# Mutating a minibinder against a DUF2487 protein

The target is a DUF2487 domain-containing protein from Bacillaceae.

Target sequence: MQWKVEDVHMYVKAREYVDTLLIPMTPISYGGEQDELKSLAFQSEFLSVFLSELEKSFKGRVFLSPSYTYSTTSMMEEEIKRLNSWCERAIADGFQHVFLFTLDSKWKVKERELNGSLMWIPTGGVDSIHTQEGVHFVQSQIGQVTELITSYWKQ

Starting minibinder: MERKMTKEELRELLRRLESGELTAEQASSRLYEGFEFFSEEMRKVAEKLGPEYVKRDIKFARAVLA

Computed backbone of the complex, before any changes:
């Protein structure tokens, strides 16, 4: 299910069974050089395509949240507090699993401080989702993340 | 791929399950193939996790119709 009016109607009817929240973590900056901005935009494009496809696989159990969007110039302590507030609210609202999706290694270093389960996806040098290499990367990550999420559902 | 199940087809499937005309396995097979909120990936997970996962999915389908 996604954050759309048509999905919200069904979500309210079945919310106790939609127990898994997927939160994309989208970095932004308006300052900086072209290569930095392209890298940040790629992270946003990747998360959008990847999580849209992952959500299609598990519509009846997962909710794809709007992005947690953060400035690359923000203090990490402030961002951790804010993100943890999102996670705590989601748990209070009935989600049993909150997954946080990032390509940004700064979050990986702070994984133990997060109130959600971090899914860190290193790019491995991929810089476009529109190439054959990019499509294969997305498909490979869907497979790996599906296995991880299924292990959480097993418990 | 099988066509998506209509709301009326879903109601009839769930009625046949409640009456005992269908087993949970027979009903779940139709749901994973035809219900718009389910998928082949969910069927594969249900095979790993077993009957309680399938029961959860059936309850979801009933709640959507309510």

All structures and outcomes here are computed predictions, and none has been confirmed by experiment.

## 1. What does K59I+A63I do to helix 4?

The parent, meaning the best design so far, is initially the starting minibinder. In its helix 4, Lys59 rests against target Tyr17, and Ala63 against target Ala14 and Tyr17.

With isoleucine at both positions, the design is predicted to bind far worse. It has no reliable placement on the target, so its contacts cannot explain the loss. Isoleucine branches close to the backbone and may crowd a spot where alanine fits.

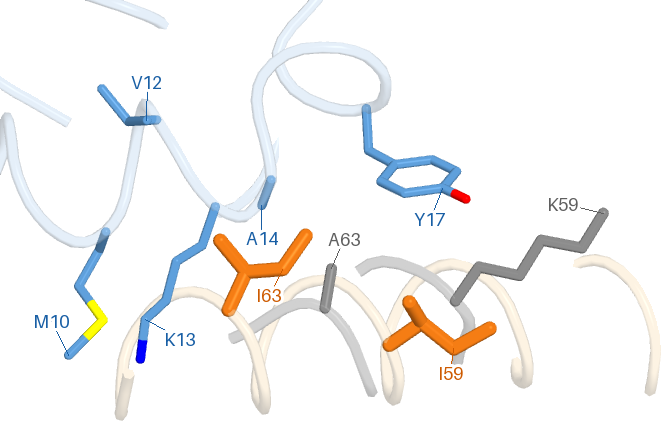
K59I+A63I overlaid on the parent's pose near target Lys13, Ala14 and Tyr17, with old side chains gray, new ones orange and target residues blue. These views use one predicted model apiece and draw its polar contacts as dashes; the discussion ignores those that don't recur across predictions.

## 2. How do the arginines of F38R+E41R fare?

Binder Phe38, in a loop, grazes target Gly60, while Glu41 in helix 3 lies against target Ser57 and Phe58.

The pair is predicted to be severely damaging, and no clear binding arrangement emerges. Added positive charge may be unwelcome along a target stretch that already carries Lys56, Lys59 and Arg61.

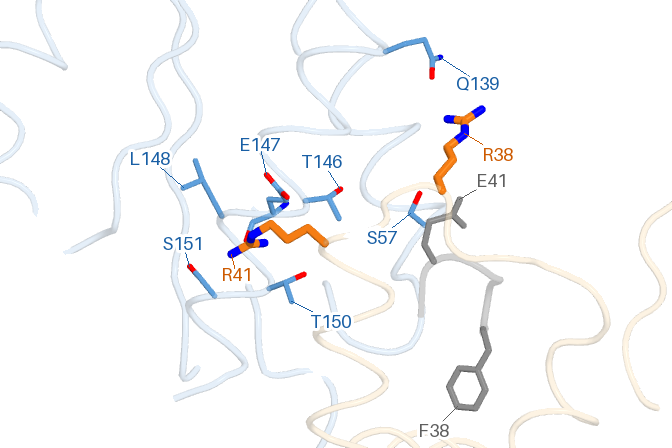
F38R+E41R on the parent's pose, with target residues including Ser57, Thr146 and Thr150.

## 3. What happens to helix 3 with M42F+L49D?

Along binder helix 3, Met42 meets target Phe58, and Leu49 meets target Trp153 and Lys154.

Predicted binding is far worse, and the binder's position becomes uncertain. Aspartate is a plausible culprit, since its short, charged side chain is ill suited to covering a tryptophan ring, but the rigid phenylalanine could also contribute.

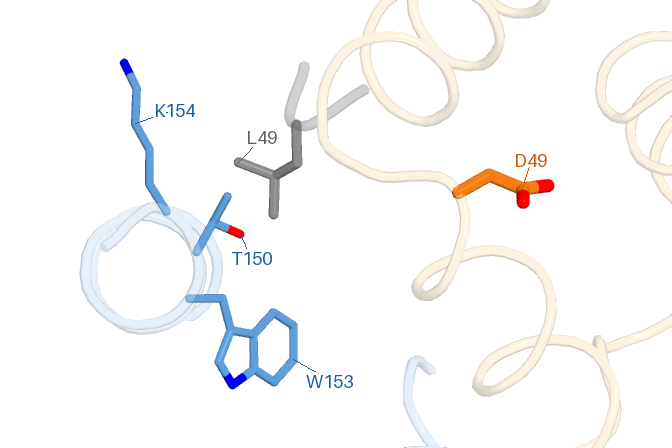
L49D on the parent's pose, beside target Thr150, Trp153 and Lys154.

## 4. What comes of E36D+F60M?

Binder loop residue Glu36 only brushes target Lys59. Phe60 in helix 4 is much more involved, nestling among target Met1, Ala14, Tyr17, Val18 and Gly60.

The variant is predicted to bind much worse and yields no dependable contacts. Methionine is still hydrophobic, but a flexible chain probably fills this pocket less well than a flat ring.

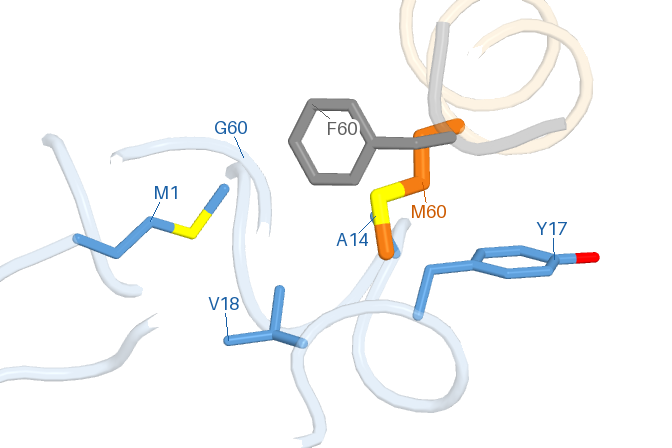
F60M on the parent's pose, among target Met1, Ala14, Tyr17, Val18 and Gly60.

## 5. How does the target respond to K59R+A63E?

This step returns to binder Lys59 and Ala63, which both touch target Tyr17, with the alanine also against target Ala14. One mutation keeps a positive charge and the other adds a negative one.

Together they are predicted to be highly damaging, leaving the complex poorly defined. As in step 1, outgrowing alanine may be the problem, though both steps also change binder position 59.

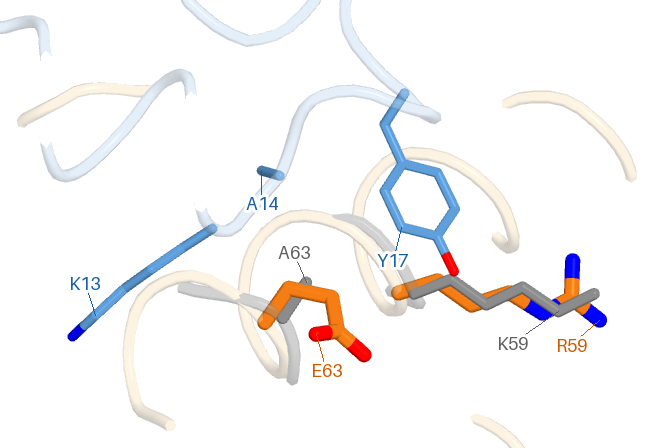
K59R+A63E beside target Lys13, Ala14 and Tyr17.

## 6. What does M42F+A66G change?

Binder Met42 leans on target Phe58, and the binder's last residue, Ala66, hydrogen-bonds through its backbone to target Lys13.

The design is predicted to bind worse. Phe42 merely skims target Lys56 and Ser57, and Gly66 holds no lasting contact. The binder loop also rearranges: Phe37 loses its backbone bond to target Gly60, and Ser39 switches its bond from target Ser57 to Lys56. The new ring apparently fails to replace methionine's packing. Since the loss is milder than in step 3, L49D probably adds harm there.

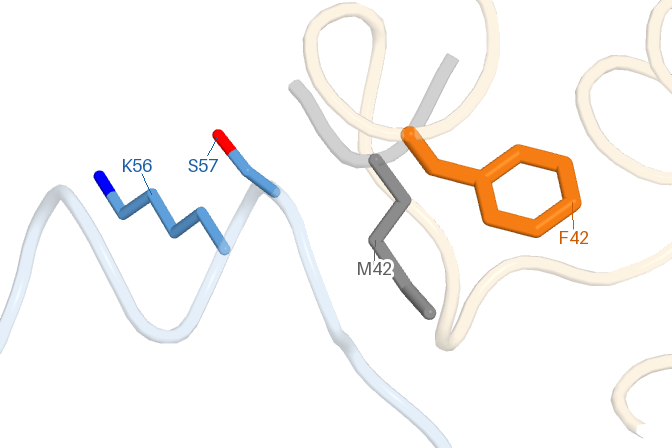
M42F near target Lys56 and Ser57, with the parent overlaid on the new pose.

## 7. Where does S39K+V64Y lead?

Binder Ser39 hydrogen-bonds from the loop to the backbone of target Ser57. Val64 in helix 4 touches target Met10 and bonds through its backbone to target Lys13.

The prediction is for much worse binding, with no trustworthy pose. Lysine may be unable to reproduce serine's short-range bond, and tyrosine may be too large for valine's place.

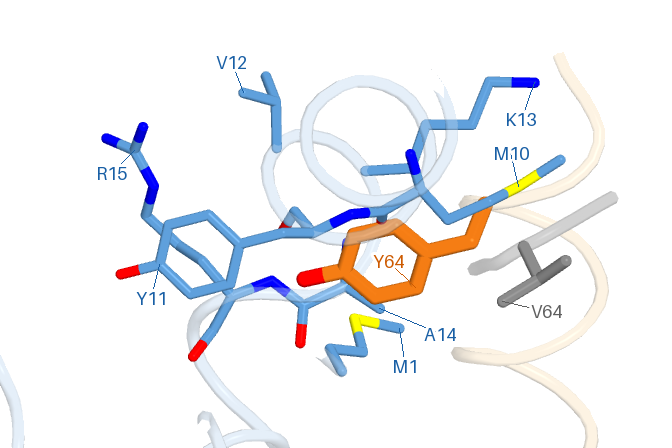
V64Y on the parent's pose, with target residues including Met10, Lys13 and Ala14.

## 8. What does E36K+F37A do to the loop?

Binder Glu36 has only a glancing contact with target Lys59. Its neighbor Phe37 covers target Met1 and Met10 and shares a backbone hydrogen bond with target Gly60.

These mutations are predicted to be very damaging, and the binder cannot be placed with confidence. Alanine likely leaves the target methionines uncovered, while the new lysine may repel target Lys59.

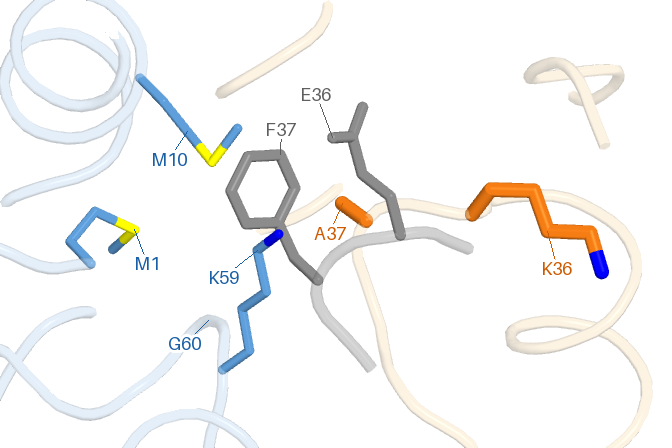
E36K+F37A with target Met1, Met10, Lys59 and Gly60.

## 9. How does helix 3 take E41D+L49Y?

One mutation shortens binder Glu41, which touches target Ser57 and Phe58. The other enlarges binder Leu49, which touches target Trp153 and Lys154.

The result is predicted to bind far worse, without a settled interface to inspect. Tyrosine can stack with tryptophan, but the geometry here may not allow it, or aspartate may fall short of glutamate's partners.

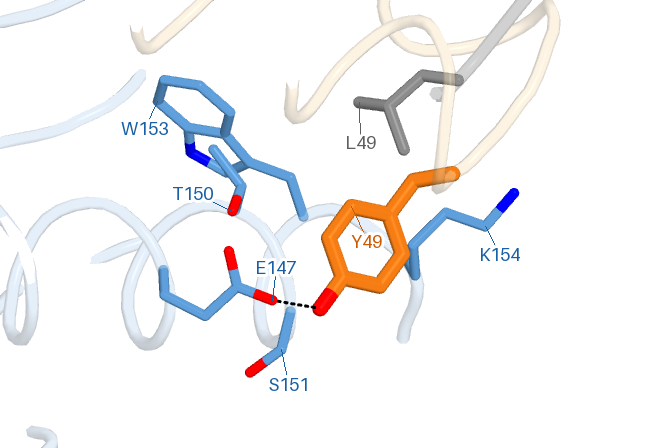
L49Y near target Thr150, Trp153 and Lys154.

## 10. What follows from F60M+A63F?

This pair removes the ring of binder Phe60 from the target pocket around Met1, Tyr17 and Val18. It adds one a helical turn away, where binder Ala63 meets target Ala14 and Tyr17.

The exchange is predicted to be strongly damaging, and no credible pose results. A ring at position 63 does not rescue F60M, perhaps because the target offers a hollow at one position and little clearance at the other.

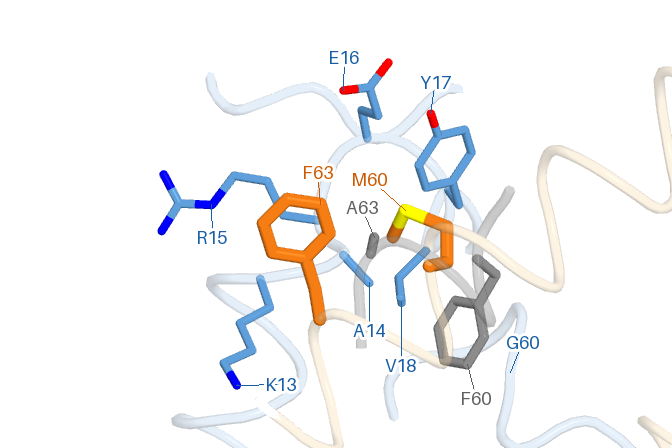
F60M+A63F on the parent's pose, near target Ala14, Tyr17, Val18 and Gly60.

## 11. What is the effect of M42Y+Y53N?

Binder Met42 contacts target Phe58, while Tyr53 in helix 4 lies against target Arg61 and Trp153.

This variant is predicted to bind much worse, and its contacts are unresolved. Like the designs carrying M42F, it suggests that an aromatic ring fits poorly at binder position 42. Asparagine may also be too short to reach the old tyrosine's partners.

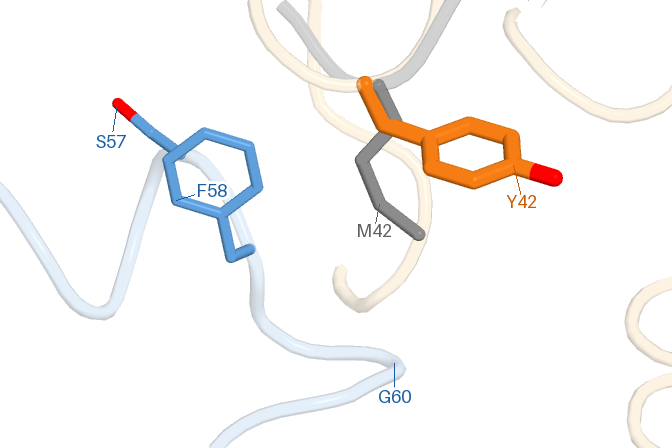
M42Y on the parent's pose, beside target Ser57, Phe58 and Gly60.

## 12. How does E36R+R56M play out?

Binder Glu36 sits at the fringe of target Lys59. Arg56 in helix 4 forms a salt bridge with target Asp19, hydrogen-bonds to the backbone of target Glu16 and Tyr17, and lies near the like-charged target Arg61.

Binding is predicted to be far worse, with no well-defined complex. Methionine cannot supply arginine's polar bonds, which likely outweighs any relief from charge repulsion.

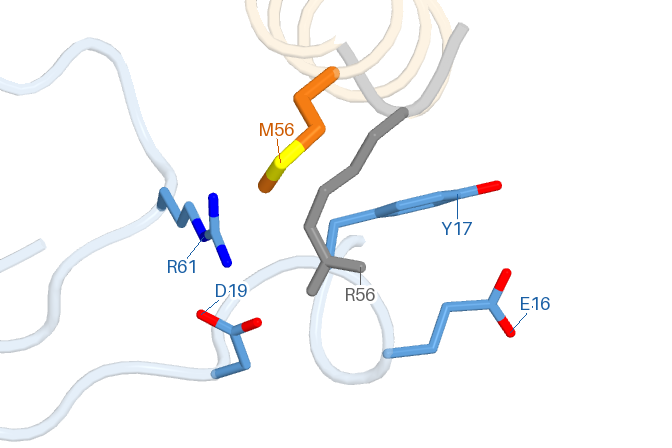
R56M with target Glu16, Tyr17, Asp19 and Arg61.

## 13. What do the tyrosines of R56Y+F60Y bring?

Tyrosine replaces both binder Arg56, the partner of target Asp19, and binder Phe60, which occupies the pocket beside target Tyr17.

The combination is predicted to do heavy damage, and the pose is too doubtful to interpret. Tyrosine cannot form the salt bridge, and at position 60 its hydroxyl may be awkward in largely nonpolar surroundings.

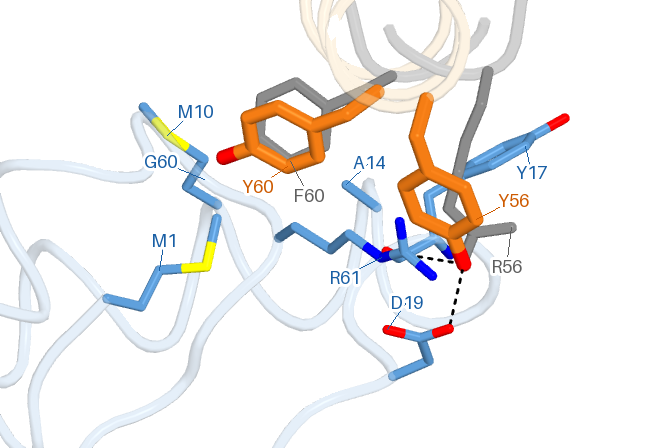
R56Y+F60Y among target residues including Met1, Tyr17, Asp19 and Arg61.

## 14. How does F37L+L49K compare with the parent?

Binder Phe37 lies over target Met1 and Met10, and binder Leu49 against target Trp153 and Lys154.

The design is predicted to bind worse, though by less than most so far. It too lacks a reliable pose. Leucine may preserve some packing that alanine could not in step 8, while lysine offers a long carbon chain but brings positive charge near target Lys154.

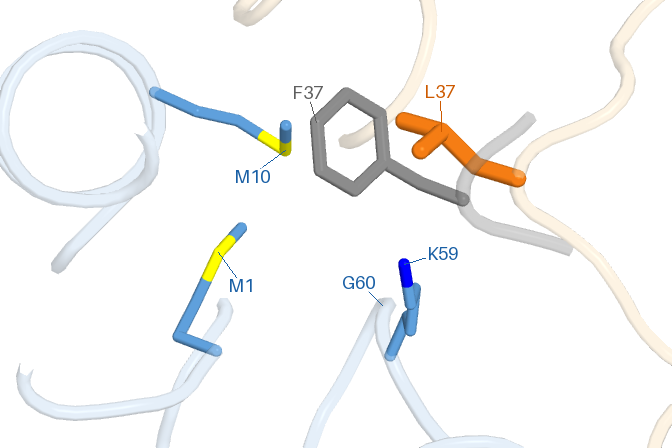
F37L with target Met1, Met10, Lys59 and Gly60.

## 15. What results from E36L+L49V?

Leucine removes the charge of binder Glu36, which lightly touches target Lys59. Valine shortens binder Leu49, the neighbor of target Trp153 and Lys154.

Both together are predicted to be severely damaging, leaving no firm contacts to read. Valine may lack the reach needed. Every variant that replaces Glu36 has also lost, but always alongside another mutation, so its importance remains unclear.

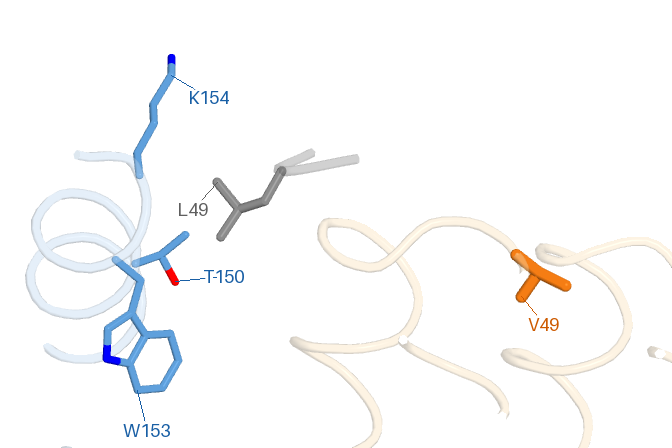
L49V on the parent's pose, beside target Thr150, Trp153 and Lys154.

## 16. What do the amides of M42N+Y53Q do?

The parent is still the starting design, with Met42 against target Phe58 and Tyr53 against target Arg61 and Trp153.

This variant is predicted to bind far better and becomes the parent. Binder Asn42 makes a backbone-to-backbone hydrogen bond with target Lys56, bonds to the backbone of target Lys59 and rests against that residue. Gln53 only grazes the tyrosine's former partners.

The binder loop shifts as in step 6: Phe38 meets target Lys59, Ser39 bonds to target Lys56 instead of Ser57, and Phe37 gives up its bond to target Gly60. Binder Glu41 leaves target Phe58 and approaches the like-charged target Glu53. Because the loop shift also appears in a losing design, asparagine's bonds to the target backbone are a likelier source of the gain, although neither mutation is tested alone.

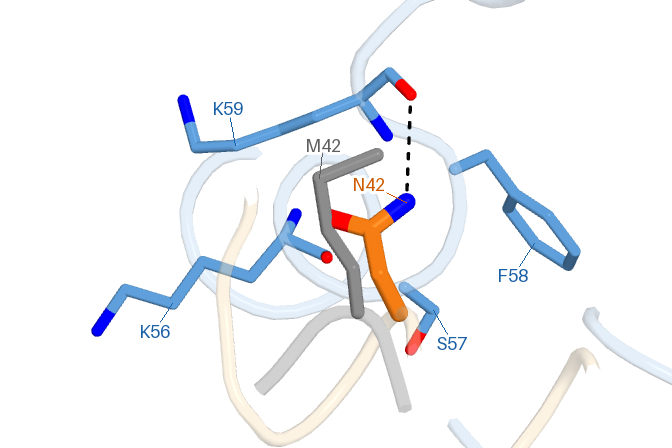
M42N with target Lys56, Ser57, Phe58 and Lys59, and the earlier binder overlaid on the new pose.

## 17. What happens with L17Y+L49M?

Binder Leu17, in helix 1, has no persistent contact with the target. In the new parent, Leu49 rests on target Thr150.

The pair is predicted to be advantageous, and both mutations are kept. Met49 reaches target Trp153 as well as Thr150, while binder Tyr17 still makes no steady contact. Binder Asn42 gains packing against target Ser57 and Phe58 but loses its bond to the backbone of target Lys59. Methionine's longer, flexible, uncharged chain plausibly explains the gain, though an indirect effect of L17Y cannot be excluded.

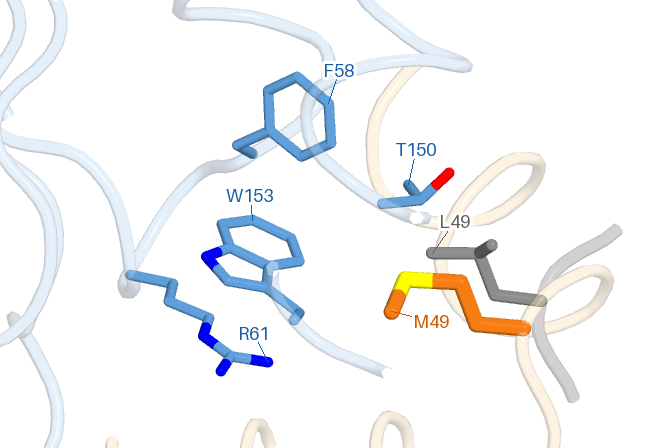
L49M with target Phe58, Arg61, Thr150 and Trp153.

## What does this target want from a binder?

The best design carries L17Y+M42N+L49M+Y53Q. It is predicted to bind far better than the starting design, with a confidently modelled interface.

Final sequence: MERKMTKEELRELLRRYESGELTAEQASSRLYEGFEFFSEENRKVAEKMGPEQVKRDIKFARAVLA

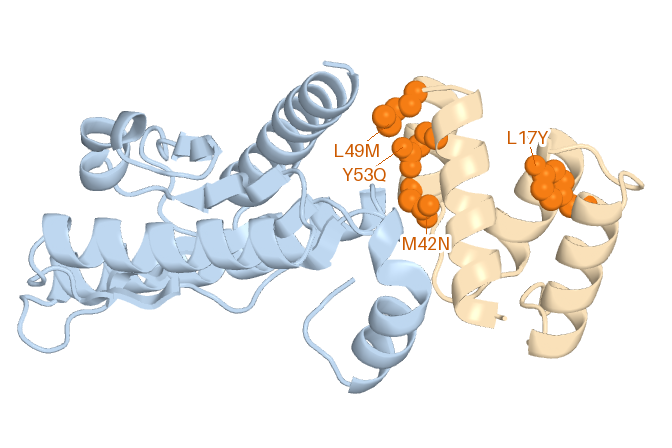
The final complex, with the target pale blue, the binder pale orange and the side chains of L17Y+M42N+L49M+Y53Q as orange spheres.

Every step changes a pair of residues, so preferences at single positions are inferences. On binder helix 4, the predictions favor keeping Phe60 in the pocket formed by target Met1, Ala14, Tyr17, Val18 and Gly60, and Arg56 paired with target Asp19. Around them, binder Lys59 and a small Ala63 suit target Tyr17, and a compact Val64 suits target Met10. In the binder loop, they favor aromatic Phe37 over target Met1 and Met10, and a short hydrogen-bond donor, Ser39, beside the target backbone.

On helix 3, the predictions favor a small polar Asn42, whose backbone bonds to that of target Lys56, and a flexible hydrophobic Met49 spanning target Thr150 and Trp153. Binder Gln53 accompanies them from helix 4, hydrogen-bonding to target Arg61 in the final model.

The binder changes they argue against are aromatic rings at position 42, charged, shorter or aromatic residues at 49, added bulk at 63 and 64, extra positive charge in and beside the loop, and replacement of Phe37, Arg56 or Phe60.